# A nanobody on the helical face of lactose-specific EIIA

The surface this nanobody covers is built mainly from two helical stretches of its target, the lactose-specific EIIA component of the phosphotransferase system (PTS) from Bacillota. One offers a strip of nonpolar side chains bordered by acidic ones, and the other is largely polar.

Target sequence: MTREELELTTIEIVAFAGDARSKYLGALEAANKGDFNKAEELIEEGNECIQEAHKTQTSMIQAEAAGEKIDVGFLVVHAQDHLMTVMLLRDLVKNFINLYKKCN

Starting nanobody sequence: ELQLVESGGGLVQAGGSLTVSCAASGFTVSTSTMGWSRQAPGKERELVAGIASNGGTYYADTVKGRFTISRDNAKNTLYLQMNSLKPEDTAMYYCARMVAREIGPPPLKLYWGQGTQVTVSG

Predicted complex (target, then binder):
């Protein structure tokens, strides 16, 4: 992959991970207010954002499998850090929603 | 057929402003991963601004706070607003689009226009 392809790929991953983070944080806010229907809607939207980030990551994996060189530098690590942290947030948001339901 | 046509380059004084445009055909700008690269004489091409398909933006540190990338859905056009221009910003500016393919190599392909020259005199 060229440097510009790698840069645009990481921009795509970071942007969708950011959207997912915003959706999951919004879901926590809705659940805190007792609006569990809104919370579930936001989780579904966040999951769609993660799917888009994974699609782009899969294209990078496919490029490497096709024999293209992937320069794993700070740019790629930065994109993976954003994706991995939001996947953890996804797991935690489900636990927090269950906790809010038990408190009502 | 995919086409990218840059325009709006020219000569501008240091501290001035300029907007370059990229008219697109064959795809929808508002849902595409796109960017602006520049190449100064004797230098490697560098990405200065990017916009993800969902609208998230990126700027290189050398232009952050001075440049703004945007899209106009009605005109199917990508823009780069450049403010507080410096002689170091003198370069050929290229519009770029990244396409992710589900089938066949390469799974990622970058398309460029022919570029528009921006010259900043100080």

Numbering is sequential along each chain and follows no antibody scheme. All structures and binding effects described here are computed predictions, and none has been measured.

In the starting design, the binder's CDR1 and CDR2 loops cover target Leu8, Ile11, Ala15 and Phe16, with hydrogen bonds to Glu12 and Asp19. Its framework meets target Glu4, Glu7 and Leu8, while CDR3 spans from the target's N terminus to Ser59, Gln62 and Ala63. Each candidate is made from the best design so far and compared with it.

## 1. S53N and E102L

Together, S53N and E102L are predicted to be strongly deleterious. Binder Ser53 originally hydrogen-bonds to target Glu12, whereas binder Glu102 has no stable partner. The candidate cannot be placed reliably on the target, so disruption at Glu12 is only a possible cause. The starting design stays.

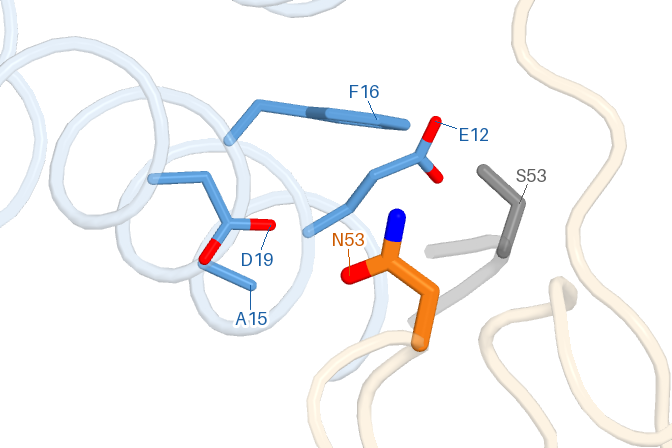
S53N beside target Glu12, Ala15, Phe16 and Asp19, with the old side chain gray, the new one orange and target residues blue. Each close-up shows one of several predicted models, with close polar atoms joined by dashes; a bond that most other predictions lack is treated as absent in the text.

## 2. A100R

The CDR3 mutation A100R is predicted to be beneficial. Alanine only grazes target Ser59. Arginine forms salt bridges with target Glu12 and Glu52, hydrogen-bonds to Thr56 and lies against Lys55 and Ser59. Linking the two helical stretches appears to outweigh both the nearby positive charge of Lys55 and the loss of some framework contacts with target Glu4. A100R is carried forward.

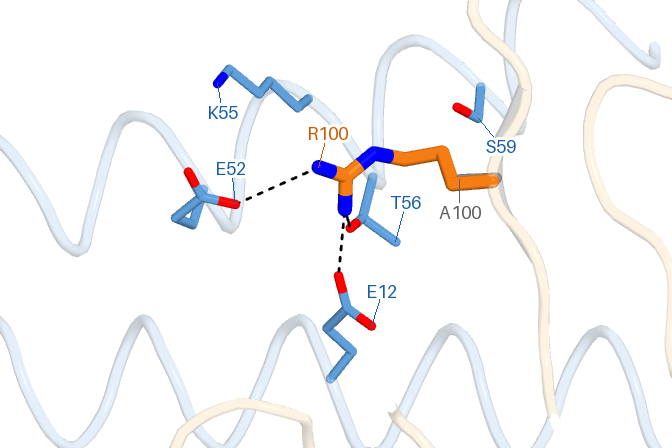
A100R among target Glu12, Glu52, Lys55, Thr56 and Ser59.

## 3. S53W

S53W, in CDR2, is predicted to be deleterious and is set aside. In the best design so far, binder Ser53 just brushes target Glu12 and Phe16. Tryptophan rests against target Phe16 and Glu52, and framework contacts with Glu4 return. These gains do not explain the setback.

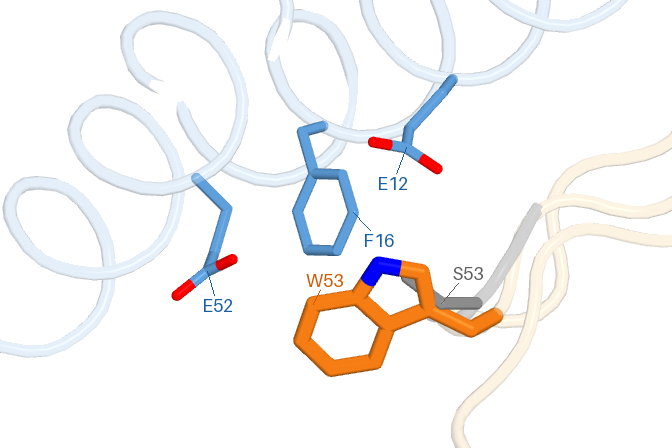
S53W with target Glu12, Phe16 and Glu52.

## 4. S53Y and P107N

The pairing of S53Y with P107N is predicted to be neutral. Tyrosine covers target Ala15 and Phe16 and hydrogen-bonds to Asp19. In CDR3, asparagine trades proline's contacts with target Gln62 and Ala63 for one with Ser59. A gain in one loop may cancel a loss in the other, and neither mutation is kept.

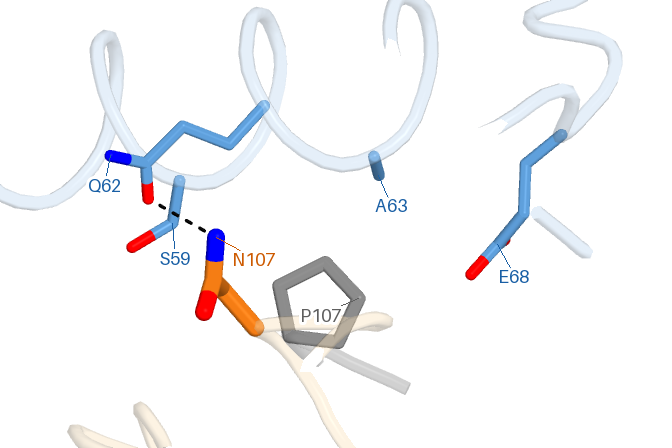
P107N near target Ser59, Gln62, Ala63 and Glu68.

## 5. N54D and M98T

This candidate, with N54D and M98T, is predicted to be deleterious. Aspartate loses asparagine's hydrogen bond to the backbone of target Ala15 and brings a negative charge near Asp19. Threonine touches target Glu5 and Leu8 but gives up methionine's contacts with Thr9 and Glu12. Repulsion, shorter reach or both could be responsible, and the pair is dropped.

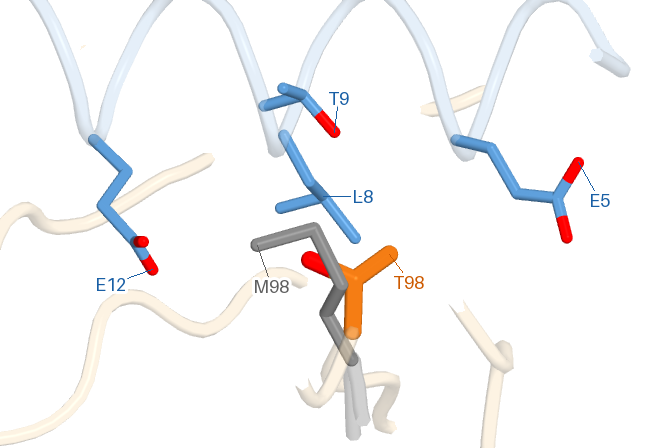
M98T beside target Glu5, Leu8, Thr9 and Glu12.

## 6. P106L and P107L

The adjacent CDR3 mutations P106L and P107L are predicted to be deleterious in combination. Position 106 still only skims target Glu68, while position 107 moves from target Gln62 and Ala63 to Ser59. Binder Arg100 also loses its salt bridge to target Glu12. The rigid prolines, which are retained, may help hold the loop in shape.

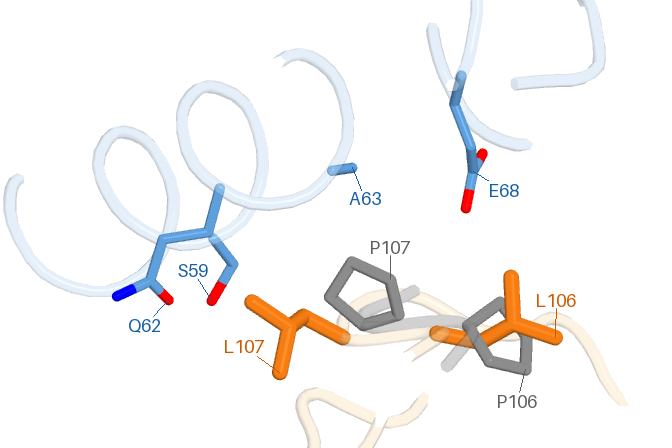
P106L and P107L with target Ser59, Gln62, Ala63 and Glu68.

## 7. S53G and N54L

Combining S53G and N54L is predicted to be strongly deleterious, and neither is kept. No dependable bound arrangement emerges, leaving the cause uncertain. A leucine side chain cannot reproduce the hydrogen bond from binder Asn54 to the backbone of target Ala15, and glycine may loosen CDR2.

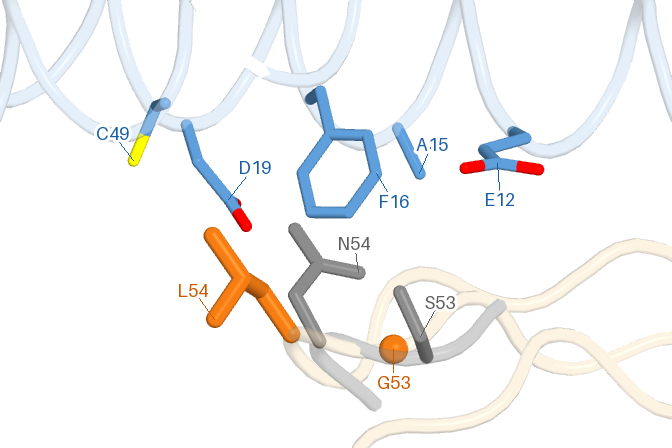
S53G and N54L near target Glu12, Ala15, Phe16 and Asp19.

## 8. G56N and Y58L

G56N with Y58L, both in CDR2, is predicted to be deleterious. Locally little seems amiss: asparagine settles against target Ala15, and leucine maintains tyrosine's contact with Ile11. Target Glu12, however, loses binder Met98 and the Arg100 salt bridge while regaining hydrogen bonds to binder Ser53. That exchange may be unfavorable. The best design so far stands.

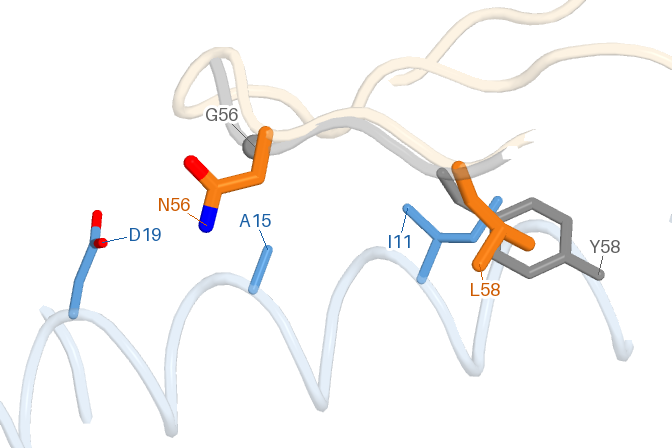
G56N and Y58L with target Ile11, Ala15 and Asp19.

## 9. N54T

On its own, N54T is predicted to be deleterious. Threonine keeps contact with target Phe16 and hydrogen-bonds to Asp19, but loses both the packing and the backbone hydrogen bond at Ala15. The longer amide of asparagine seems to fit this spot better than a branched alcohol, and it stays.

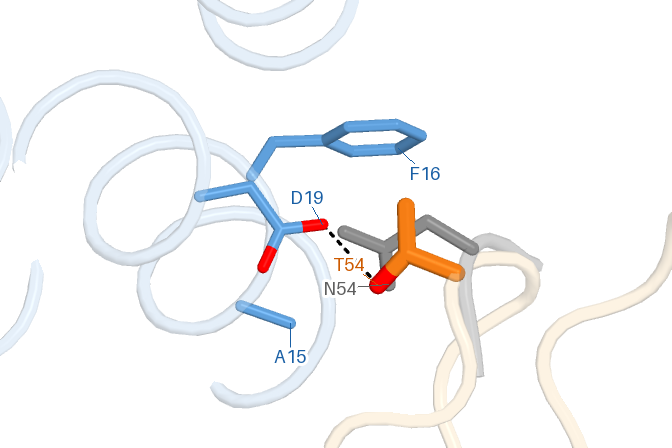
N54T beside target Ala15, Phe16 and Asp19.

## 10. R100K

R100K is predicted to be neutral. Lysine preserves the salt bridge to target Glu12 and the hydrogen bond to Thr56, without arginine's bridge to Glu52 or its packing against Lys55 and Ser59. A long cation that reaches Glu12 and Thr56 therefore seems to supply most of the benefit. Arginine remains in place.

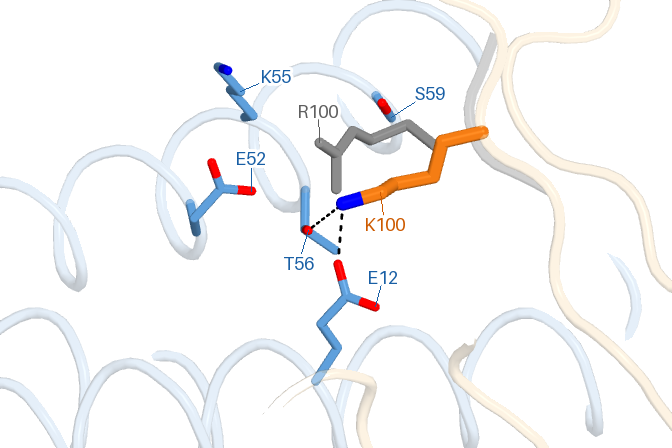
R100K among target Glu12, Glu52, Lys55, Thr56 and Ser59.

## 11. N54I and R100L

The candidate bearing N54I and R100L is predicted to be deleterious and goes no further. Isoleucine lies against target Ala15, Phe16 and Asp19 without the backbone hydrogen bond. Leucine scarcely reaches target Thr56 and Ser59 and forms neither of arginine's salt bridges. Lost polar pairing at either site could account for the result.

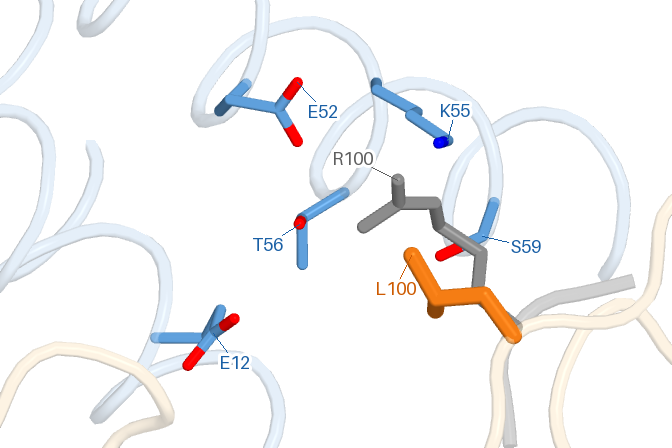
R100L with target Glu12, Glu52, Lys55, Thr56 and Ser59.

## 12. L108Y

In CDR3, L108Y is predicted to be deleterious. Leucine nestles against target Met1, Ser59 and Met60. Tyrosine keeps Ser59 and adds Thr9 but leaves both methionines, and binder Pro107 loses target Gln62. The smaller aliphatic side chain probably suits this patch better, and it is retained.

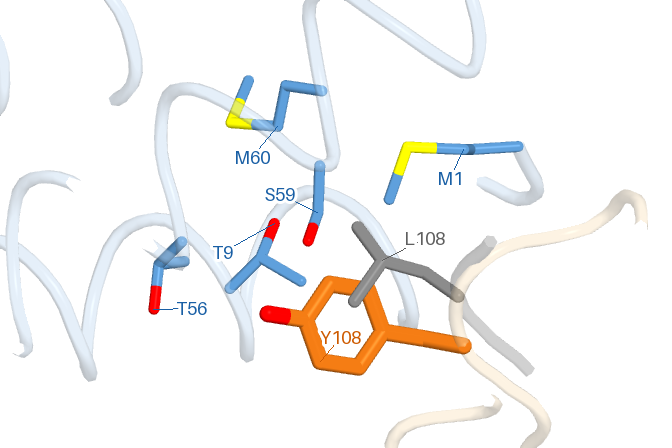
L108Y near target Met1, Thr9, Ser59 and Met60.

## 13. S53H and L110K

Jointly, S53H and L110K are predicted to be beneficial. Histidine replaces serine's glancing contacts with packing against target Ala15 and Phe16 and a hydrogen bond to Asp19. Lysine finds no lasting partner, surrendering leucine's contacts with target Glu4, Glu5 and Leu8, although its charge may suit that acidic region.

Histidine makes the visible gain, but tyrosine makes the same contacts in the neutral candidate 4, so neither mutation can take sole credit. Both join A100R in the best design so far.

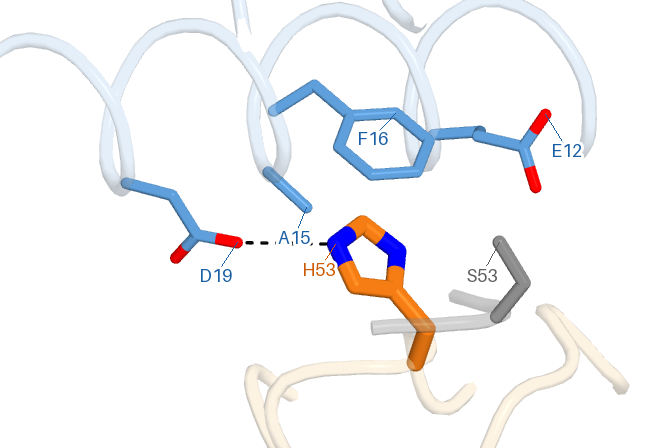
S53H beside target Glu12, Ala15, Phe16 and Asp19.

## 14. M98N and R100Y

M98N plus R100Y is predicted to be deleterious, and both are discarded. The binder shifts on the target: position 98 moves from target Leu8 and Thr9 to Ala15, Phe16 and Asp19, and tyrosine lands on Leu8 and Ile11. Binder Arg101 takes over the salt bridges to target Glu12 and Glu52 while losing its links to Glu5 and Ser59. The rearrangement suggests that this pair of glutamates favors a cationic partner.

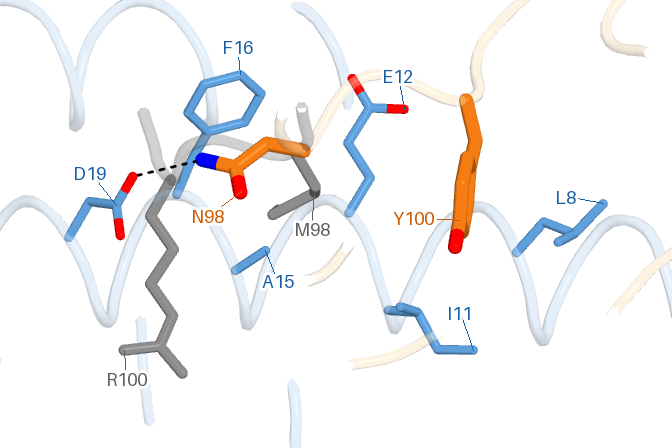
M98N and R100Y near target Leu8, Ile11, Glu12, Ala15, Phe16 and Asp19, with the old binder laid onto the new pose.

## 15. A52Q and P105N

The combination of A52Q and P105N is predicted to be strongly deleterious. Alanine lightly touches target Ile11 and Ala15, whereas glutamine hydrogen-bonds to the Ile11 backbone and presses on Ala15. Position 105 has no persistent contact in either form. The binder shifts, and its Arg100 loses the salt bridge to target Glu12. Crowding at CDR2 or a looser CDR3 might be the cause, and neither mutation is kept.

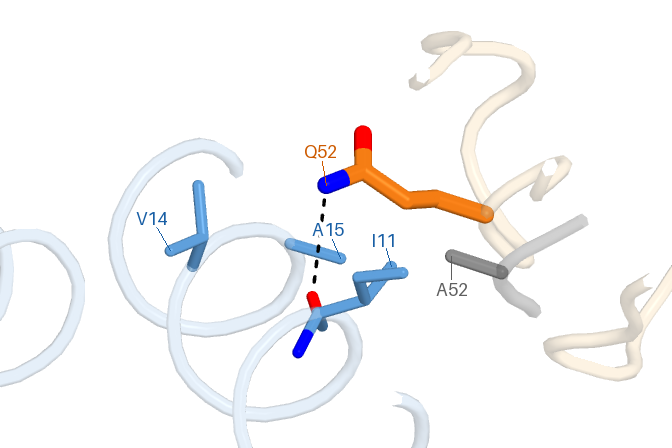
A52Q with target Ile11, Val14 and Ala15.

## 16. Y58H and R101I

Y58H together with R101I is predicted to be beneficial. Histidine rests on target Ile11 as tyrosine does. Isoleucine has no steady partner, giving up arginine's salt bridges to target Glu5 and Glu68 and its contacts with Ser59 and Ala63. Elsewhere, binder Ser37, Met98 and Pro107 gain packing against target Glu4, Glu5 and Ser59 respectively, while other contacts lapse, including the hydrogen bond from binder Thr33 to target Glu12. These exchanges do not readily explain the improvement. Both mutations are carried forward.

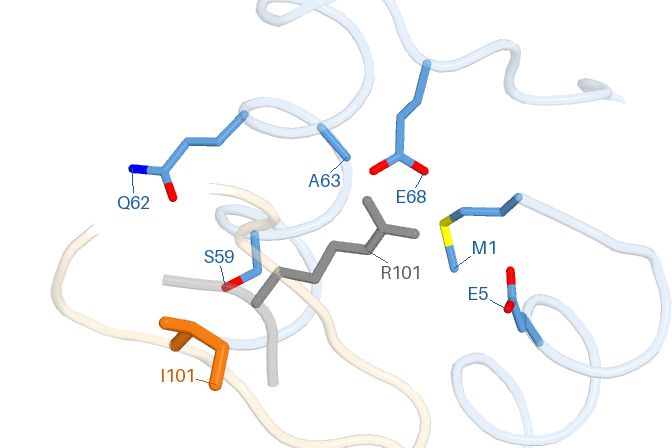
R101I near target Glu5, Ser59, Ala63 and Glu68.

## 17. G35K

The CDR1 mutation G35K is predicted to be strongly deleterious and is not adopted. Glycine sits at the edge of contact with target Leu8, and with lysine the binder has no reliable placement. There may simply be no room for a long, charged side chain here.

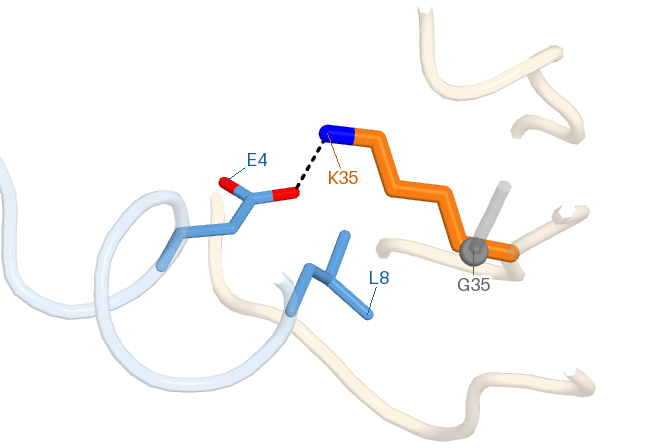
G35K beside target Glu4 and Leu8.

## What this target wants from a binder

The best design overall is candidate 16, carrying S53H, Y58H, A100R, R101I and L110K. It is predicted to be far better than the start, and its interface is modelled with confidence.

Final sequence: ELQLVESGGGLVQAGGSLTVSCAASGFTVSTSTMGWSRQAPGKERELVAGIAHNGGTHYADTVKGRFTISRDNAKNTLYLQMNSLKPEDTAMYYCARMVRIEIGPPPLKKYWGQGTQVTVSG

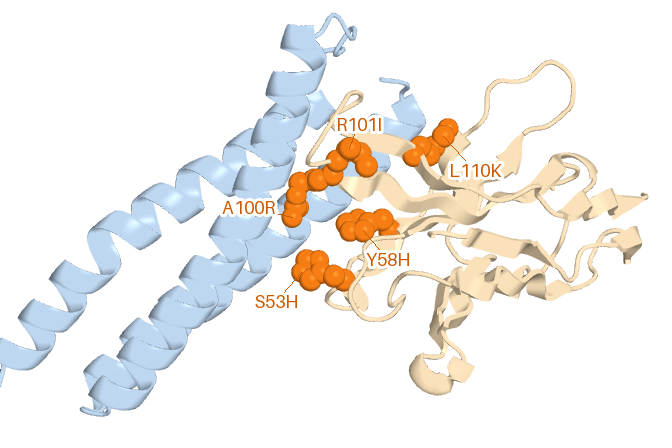
The final complex, with the target pale blue, the binder pale orange and side chains that differ from the start as orange spheres.

Most clearly, the predictions favor a long cation at binder position 100, reaching target Glu12 and Thr56. Arginine also bridges to Glu52, though lysine does about as well. In the final model, binder Lys110 adds salt bridges to target Glu4 and Glu5, and framework Ser37 and Arg45 also meet Glu4.

Along the nonpolar strip, the favored design places binder Leu47 and Met98 on target Leu8, and binder Thr33 and His58 on target Ile11. The polar ring of binder His53 covers target Ala15 and Phe16 and, like binder Asn54, hydrogen-bonds to Asp19. In CDR3, the predictions favor proline at 107, against target Gln62 and Ala63, and leucine at 108, against Met1 and Met60. His53, His58, Ile101 and Lys110 enter only through paired mutations, so their individual worth is unresolved.

The predictions disfavor lysine at binder position 35, tryptophan at 53, threonine at 54 and tyrosine at 108. Less directly, paired mutations argue against enlarging Ala52, putting an acidic or nonpolar residue at 54, replacing both prolines at 106 and 107, or removing the positive charge at 100.